Mutations in a minibinder against a DUF3887 domain-containing protein

The binder covers a surface with two parts: a helical patch where arginines and glutamines surround exposed aromatic rings, and a set of strands bearing both hydrophobic and polar side chains. This surface belongs to a DUF3887 domain-containing protein from Actinomycetes, and the sequence used may be only one domain of it. The binder is a helical miniprotein of 88 residues. All structures and binding changes described here are computed predictions, not laboratory measurements.

Target sequence: MHRQVLEAQESLRAAVDRARAEGRTWQEIGDVLGTTRQAAFQRFGRPVDPRTGEPMAARILPGAGDKALDLLTHLAAARFDRVREDFDATMLRELDTRALASVWAVVVGNVGTFERFGDPVVHAAGEFTVVDVLMHFEAGQSTAQVSFRREGTVAGLFLRPA

Starting binder: MLSKELEKALDNFLKALDEVVSNDELSDKEFEKAFVKAKEELEKFAKQAIKDGKLFGGPEAQVAYAFQKMIDMTADEAKEFLLEMLNN

Computed backbone of the complex, before any changes:
Amino acid sequence: MHRQVLEAQESLRAAVDRARAEGRTWQEIGDVLGTTRQAAFQRFGRPVDPRTGEPMAARILPGAGDKALDLLTHLAAARFDRVREDFDATMLRELDTRALASVWAVVVGNVGTFERFGDPVVHAAGEFTVVDVLMHFEAGQSTAQVSFRREGTVAGLFLRPA
Amino acid sequence: MLSKELEKALDNFLKALDEVVSNDELSDKEFEKAFVKAKEELEKFAKQAIKDGKLFGGPEAQVAYAFQKMIDMTADEAKEFLLEMLNN
């Protein structure tokens, strides 16, 4: 993302935070931004940690695109133990090597041999950094989504048709 | 094709999403609460889908991504999005 765009986005977030502090509703903010109130809240709302009552800031994990490509390179090489190296506890429990092998076999069975990655697209979703990577196969495409927690562990891995 | 449990979770989520998207009479506080409830119902749906073998990956991350995509969809569009997600 171009540096001037990032600076403008931070200025906009500060203006929205100020408008909220002044008592403006999410509907009013949405109207000004040309979005719905739910889109404005999703983008600029600061979820409160229910245990502490303090706002949580969204951040993009540095290097998330490269981390996702490394993980997906292991997946495409069927190195499923390497795919799992940075999984969080929930992911380790949900996706063992047998489950990963089965999912990968279904993808390859449907669209053939993996050929190359597209450029990763990185964005925030709540507290997570989400990386979308288009994967090109002989007979089709699939979009891989890799989601990271703020500390860098992998909290999600999802493959869907492009 | 969907289990009874997964169909119930889907219906619960779609009802909660409709409250967020369609109820213009919500106060700001009520809207934020309805928004949080819709995310919680989507998490329940994702967890049930994983239990049913229809989805793999962490439910928290799946919820965050899917919800971001669905916040401006009608209930019918969101239903189609989620059903397509399950078939992959």

Each candidate is made from the running best and compared with it. Mutations are always in the binder, and target residues are identified as such.

The first candidate carries A61->N in helix 3, where the alanine rests against target A155. The mutation is predicted to impair binding, and the model no longer places the binder with confidence. A likely explanation is that this close, nonpolar contact has little room for a larger amide that needs hydrogen-bond partners.

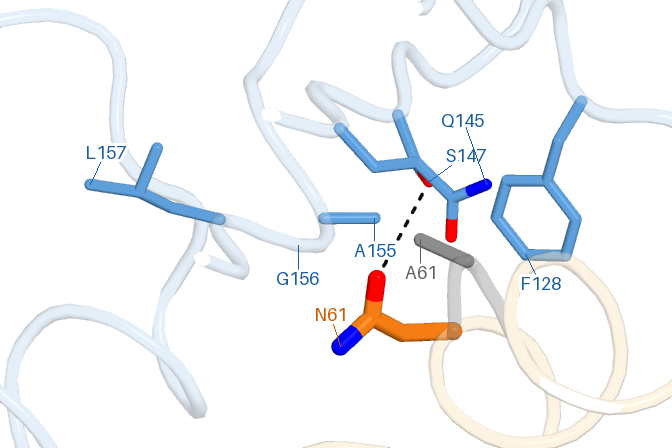
A61->N near target F128, Q145, S147, A155, G156 and L157, with the old side chain in gray, the new one in orange and target residues in blue. Dashes in these pictures mark polar contacts in a single prediction; some don't hold up in repeat predictions, and the text doesn't count them.

I50->R replaces a helix 2 isoleucine that lies against target E94. Predicted binding is essentially unchanged, and the starting design remains the running best. The arginine forms a salt bridge with target E94, while binder Q68 gains a hydrogen bond to the backbone of target A124. An exposed ion pair may barely repay the cost of shedding water.

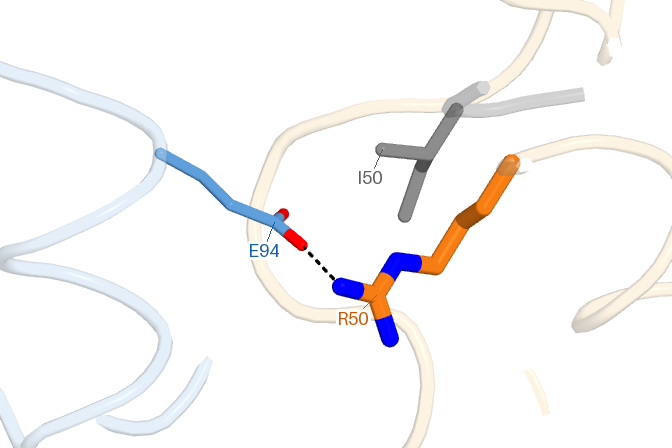
I50->R beside target E94.

The next candidate combines L26->Q, F35->I and Y65->G. F35, in helix 2, packs against target Q38, F41 and Q42. The loop residue L26 only grazes target R37, and Y65 in helix 3 lies at the edge of target A125, Q145 and R160. Together the mutations are predicted to impair binding, with no reliable placement of the binder. Losing the ring at 35 could matter, as could putting a flexible glycine into a helix.

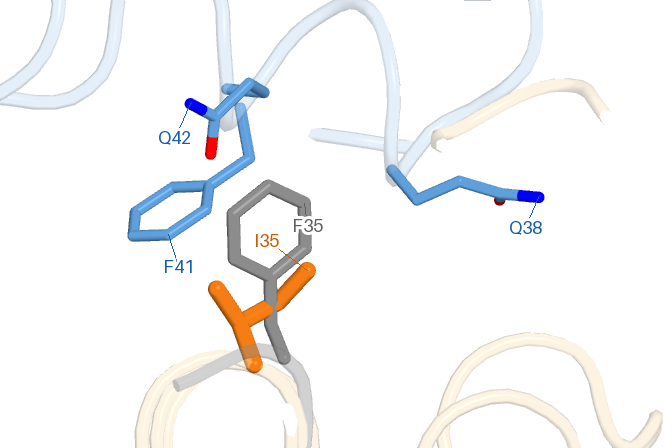
F35->I with target Q38, F41 and Q42.

E41->A removes a helix 2 glutamate that has no steady contact with the target. The prediction shows no appreciable change in binding, and the mutation is not kept. The alanine also stays clear of the target, which probably explains the tolerance. Elsewhere, binder Q68 picks up contacts with target Q42 and the backbone of target A124, to no evident benefit.

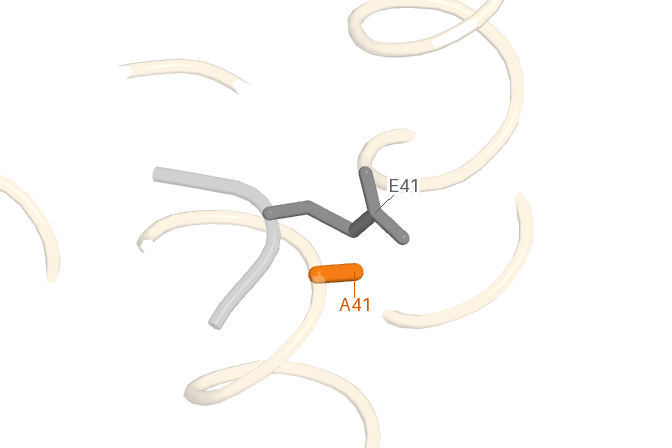
E41->A, with no target residue close enough to be drawn.

E19->M, F35->V, L55->R and E60->Q are tested together. Besides the ring at 35, they alter E60 in helix 3, which packs on target F128 and forms a salt bridge with target R149. E19 in helix 1 brushes target R37, and the loop residue L55 has no regular partner. This set is predicted to impair binding severely, leaving the docking uncertain. Valine probably covers target F41 poorly, and two acidic groups near target arginines are lost, but these effects cannot be separated.

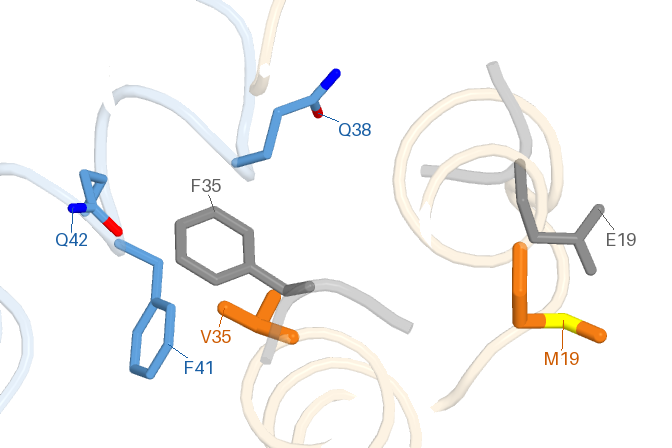
F35->V and E19->M, shown with target Q38, F41 and Q42.

Another candidate carries G58->S, A64->N and F81->L. In helix 3, G58 makes marginal contact with target M91, E94, A155 and G156, and A64 sits on target A125 and F128. F81, in helix 4, has no stable target contact. The combination is predicted to impair binding and yields no dependable complex. Larger side chains may crowd helix 3 in its present position, or the change at 81 may disturb the binder's own packing.

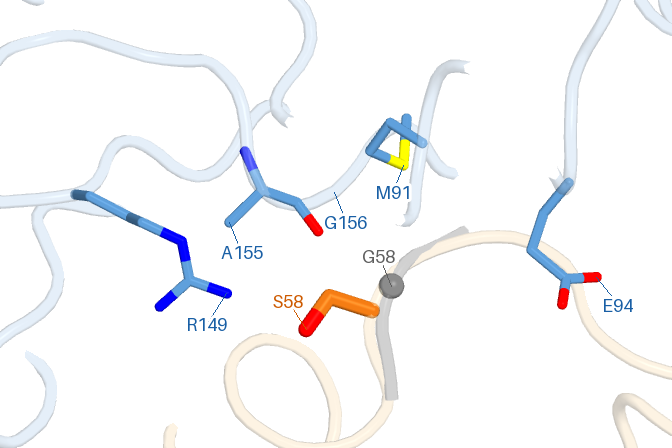
G58->S near target M91, E94, R149, A155 and G156.

E32->D, F35->I, F56->H and A64->E all alter contact residues. E32 in helix 2 forms a salt bridge with target R20, hydrogen-bonds to target W26, and packs on that residue and target F41. The loop residue F56 leans on target L95 and V103, while F35 and A64 meet the helical patch and the strands, respectively. The candidate is predicted to impair binding, and its position on the target is unresolved. Aspartate keeps the charge at 32 but may be too short to reach the same partners.

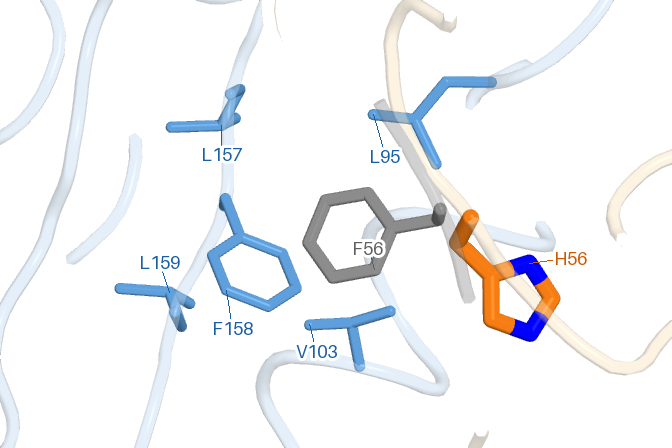
F56->H near target L95, V103, L157, F158 and L159.

E19->D, N23->D, E32->D and Q62->E put acidic residues at four positions. E19 and E32 lie by target R37 and R20, respectively. N23, in a loop, has a backbone-mediated hydrogen bond with target R37, and Q62 in helix 3 rests on target F158. These changes are predicted to impair binding markedly, with no trustworthy binding mode. Extra negative charge is evidently not enough near these arginines. Reach may matter more, and a carboxylate may be unwelcome against target F158.

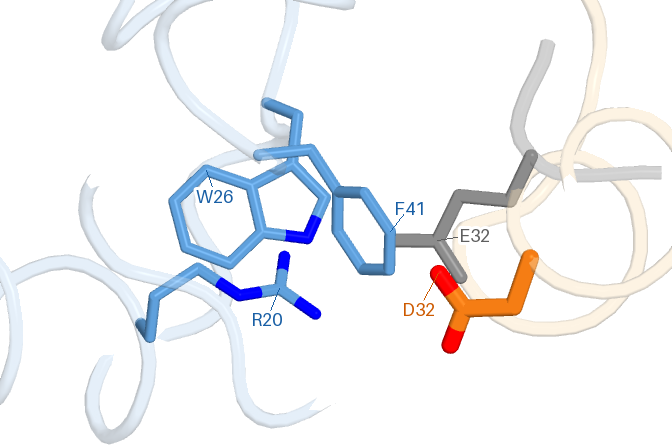
E32->D with target R20, W26 and F41.

D28->L, G57->R and Y65->W come next. D28 in helix 2 pairs with target R20, packs on target T25 and hydrogen-bonds to the backbone of target W26. G57 at the start of helix 3 skims target M91, E94, L95 and L157, and Y65 is likewise peripheral. The result is predicted to impair binding, and no convincing complex emerges. Leucine can make neither of the aspartate's polar interactions, a plausible cause, although added bulk at 57 or 65 could contribute.

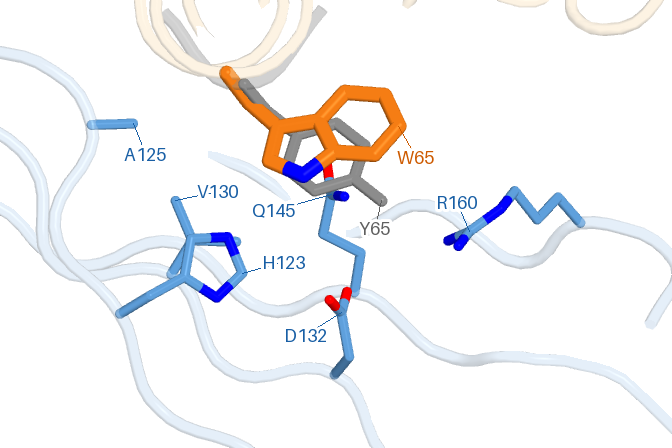
Y65->W near target H123, A125, V130, D132, Q145 and R160.

F56->K, G57->P, G58->S and A64->N rework the entry to helix 3 and its face. They replace the ring lying on target L95 and V103, both lightly engaged glycines, and the alanine against target A125 and F128. The set is predicted to improve binding and becomes the running best. K56 and S58 have no steady target contacts, P57 just reaches target E94, and N64 packs on target F128. Binder A61 and Y65 now meet target F158, and binder Q68 meets target Q42. Replacing the glycines may stiffen the start of the helix and reseat it on the strands. G58->S and A64->N also appeared in an unfavorable candidate, so their effect seems to depend on the accompanying mutations.

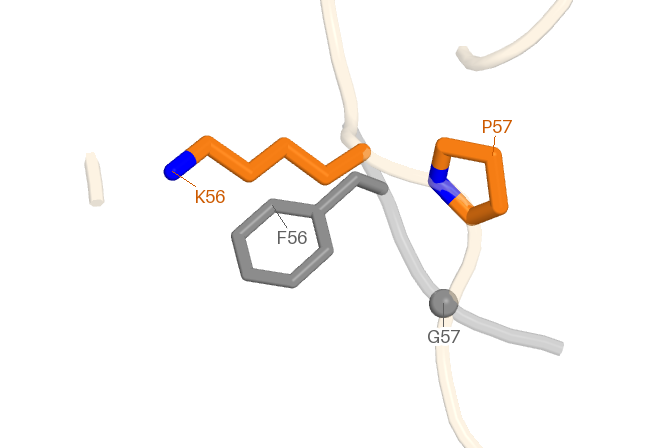
F56->K and G57->P, with the old binder laid onto the new pose and no target residue close enough to be drawn.

V21->N, V36->D and A75->P are then introduced. V21 in helix 1 barely meets target Q38, V36 in helix 2 barely meets target V48, and A75 in helix 4 has no consistent partner. They are predicted to impair binding sharply, and the placement becomes unreliable. Such faint contacts do not explain the loss. Polar replacements for valine, or proline in a helix, may instead destabilize the binder.

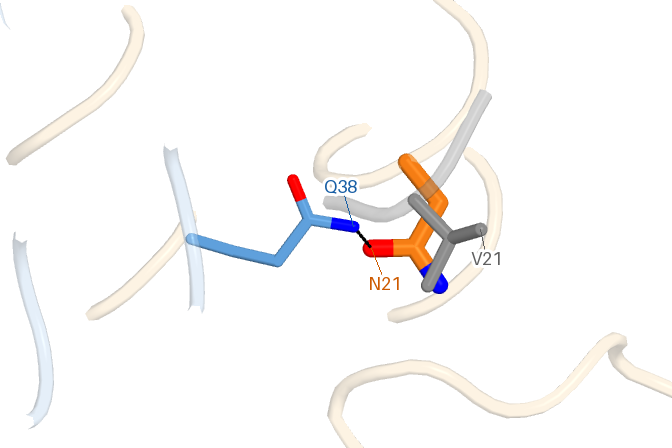
V21->N beside target Q38.

The following candidate has P57->G, N64->P, D76->E and F81->L. P57 is at the margin of target E94, N64 lies on target F128, and the two helix 4 residues lack steady contacts. This combination is predicted to impair binding. G57 drifts out of contact, P64 packs on target A125 and V130, and binder V36 reaches target P47. Binder V20, P59 and A61 lose their packing on target Q38, T90 and A155, respectively. Proline may suit the start of helix 3 better than its middle, where it breaks backbone hydrogen bonding.

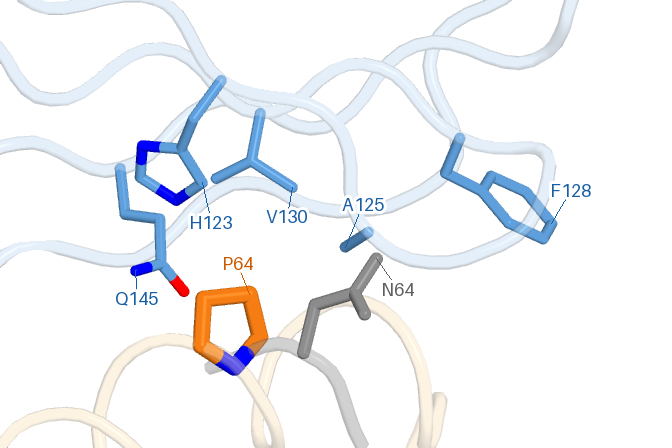
N64->P among target H123, A125, F128, V130 and Q145.

E32->D is tried with Q62->L, Y65->F and I71->L. E32 holds target R20 and W26. In helix 3, Q62 touches target F158, Y65 packs on target Q145 and F158, and I71 packs on target Q38 and shares a backbone-mediated hydrogen bond with it. The mutations are predicted to impair binding greatly, with no well-defined docking. Every candidate containing E32->D fares poorly, consistent with a need for glutamate's length, though the mutation is never tested alone.

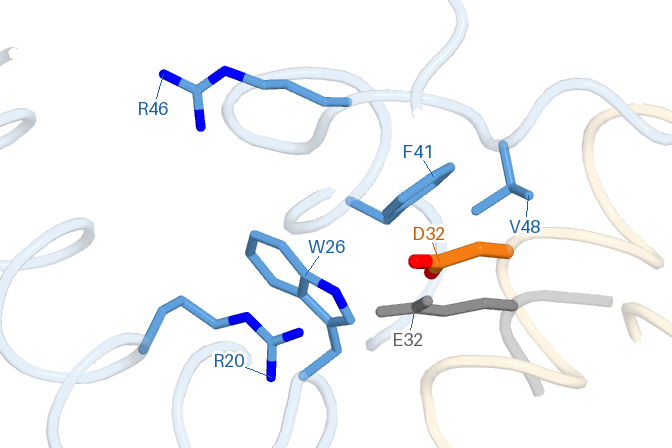
E32->D with target R20, W26, F41, R46 and V48.

D28->N, F31->Y and Q68->H change the partner of target R20, a helix 2 ring nestled among target W26, R37, Q38 and F41, and a helix 3 glutamine. That glutamine packs on target Q42 and H123 and hydrogen-bonds to target H123 and Q145. Despite their conservative appearance, the changes are predicted to impair binding heavily, and the model cannot settle on a complex. Asparagine forfeits a salt bridge, the added hydroxyl may not fit, and histidine may miss the glutamine's partners.

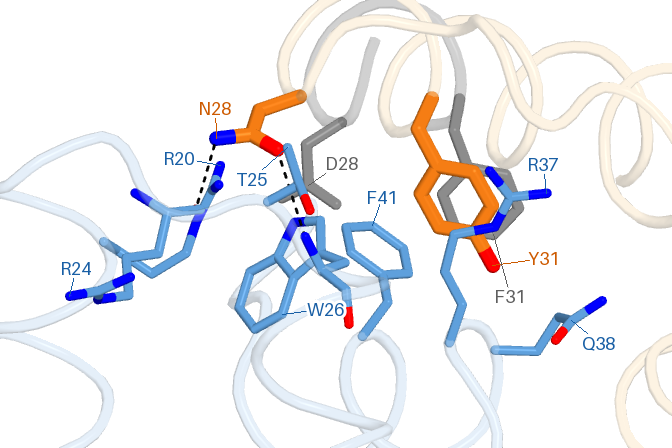
F31->Y and D28->N with target R20, R24, T25, W26, R37, Q38 and F41.

P59->A acts alone on a proline early in helix 3 that packs against target T90. It is predicted to improve binding and is carried forward. The alanine only grazes target F158, but contacts shift widely. Binder D28 gains packing on target W26 and binder V36 on target P50, while binder E40 approaches the like-charged target D49. Binder A61 leaves target A155 and F158, and binder N64 leaves target F128. The benefit probably comes from freeing the backbone to settle differently, since the new side chain touches so little.

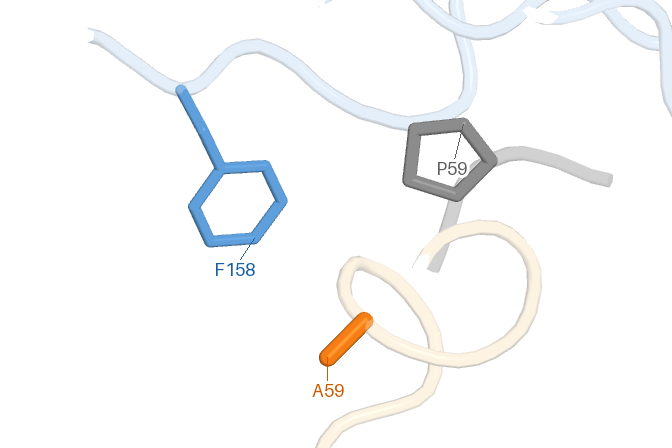
P59->A near target F158, with the old binder laid onto the new pose.

F35->W, A59->K and Y65->M are applied to this design. F35 lies on target Q38, F41 and Q42, and A59 is at the fringe of target F158. Y65 now packs on target H123 and V130 and hydrogen-bonds to target D132. The candidate is predicted to improve binding and becomes the running best. W35 covers target F41, Q42 and P47, K59 lies on target F158, and M65 contacts target H123, A125 and V130. Binder V36 reaches target M56, binder E40 forms a salt bridge with target R51, and binder E43 hydrogen-bonds to the backbone of target G126. Binder V20 and Q62 lose packing on target Q38 and Q145, respectively. A broader ring and two long, flexible side chains may fit these surfaces better, but none can be credited individually.

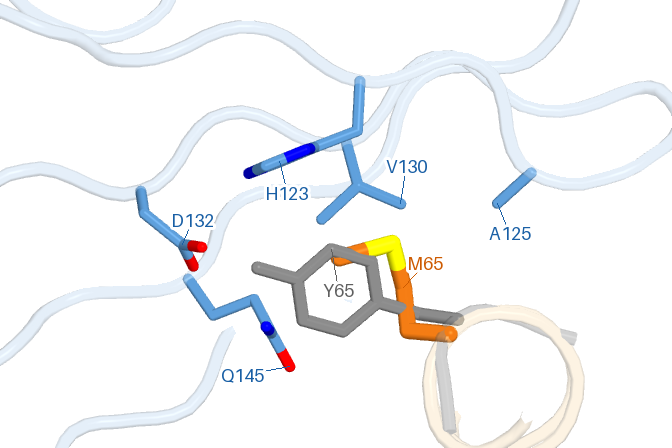
Y65->M with target H123, A125, V130, D132 and Q145.

This last candidate is the best overall, with a confidently modelled interface and far better predicted binding than the starting design. It retains F35->W, F56->K, G57->P, G58->S, P59->K (by way of alanine), A64->N and Y65->M.

Final binder: MLSKELEKALDNFLKALDEVVSNDELSDKEFEKAWVKAKEELEKFAKQAIKDGKLKPSKEAQVNMAFQKMIDMTADEAKEFLLEMLNN

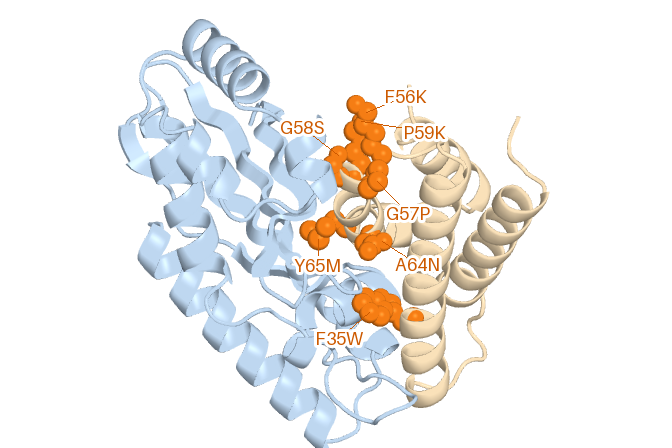
The whole final complex, with the target in pale blue, the binder in pale orange and side chains that differ from the start as orange spheres.

On the helical patch, the predictions favor acidic binder residues D28 and E32 at target R20 and W26, F31 among the surrounding side chains, and a large aromatic at 35 over target F41. Binder V20, N23 and I71 add backbone-mediated hydrogen bonds with target R37 and Q38. Along helix 2, binder E40 and K47 complement target R51 and E127.

On the strands, they favor a small binder residue at 61 by target F128, a long side chain at 59 on target F158, and methionine at 65 over target V130. Amides at binder positions 62, 64 and 68 hydrogen-bond to target Q145, the backbone of target A125 and target H123, respectively. Nearby, binder P57 and S58 meet target T90 and E94.

The predictions argue against asparagine at 61, as tested in the starting design, and against keeping proline at 59 once 57 is proline. More tentatively, because these changes come only in groups, they disfavor removing the charge at 28, shortening 32, placing a smaller aliphatic residue at 35, and putting proline in the middle of helix 3.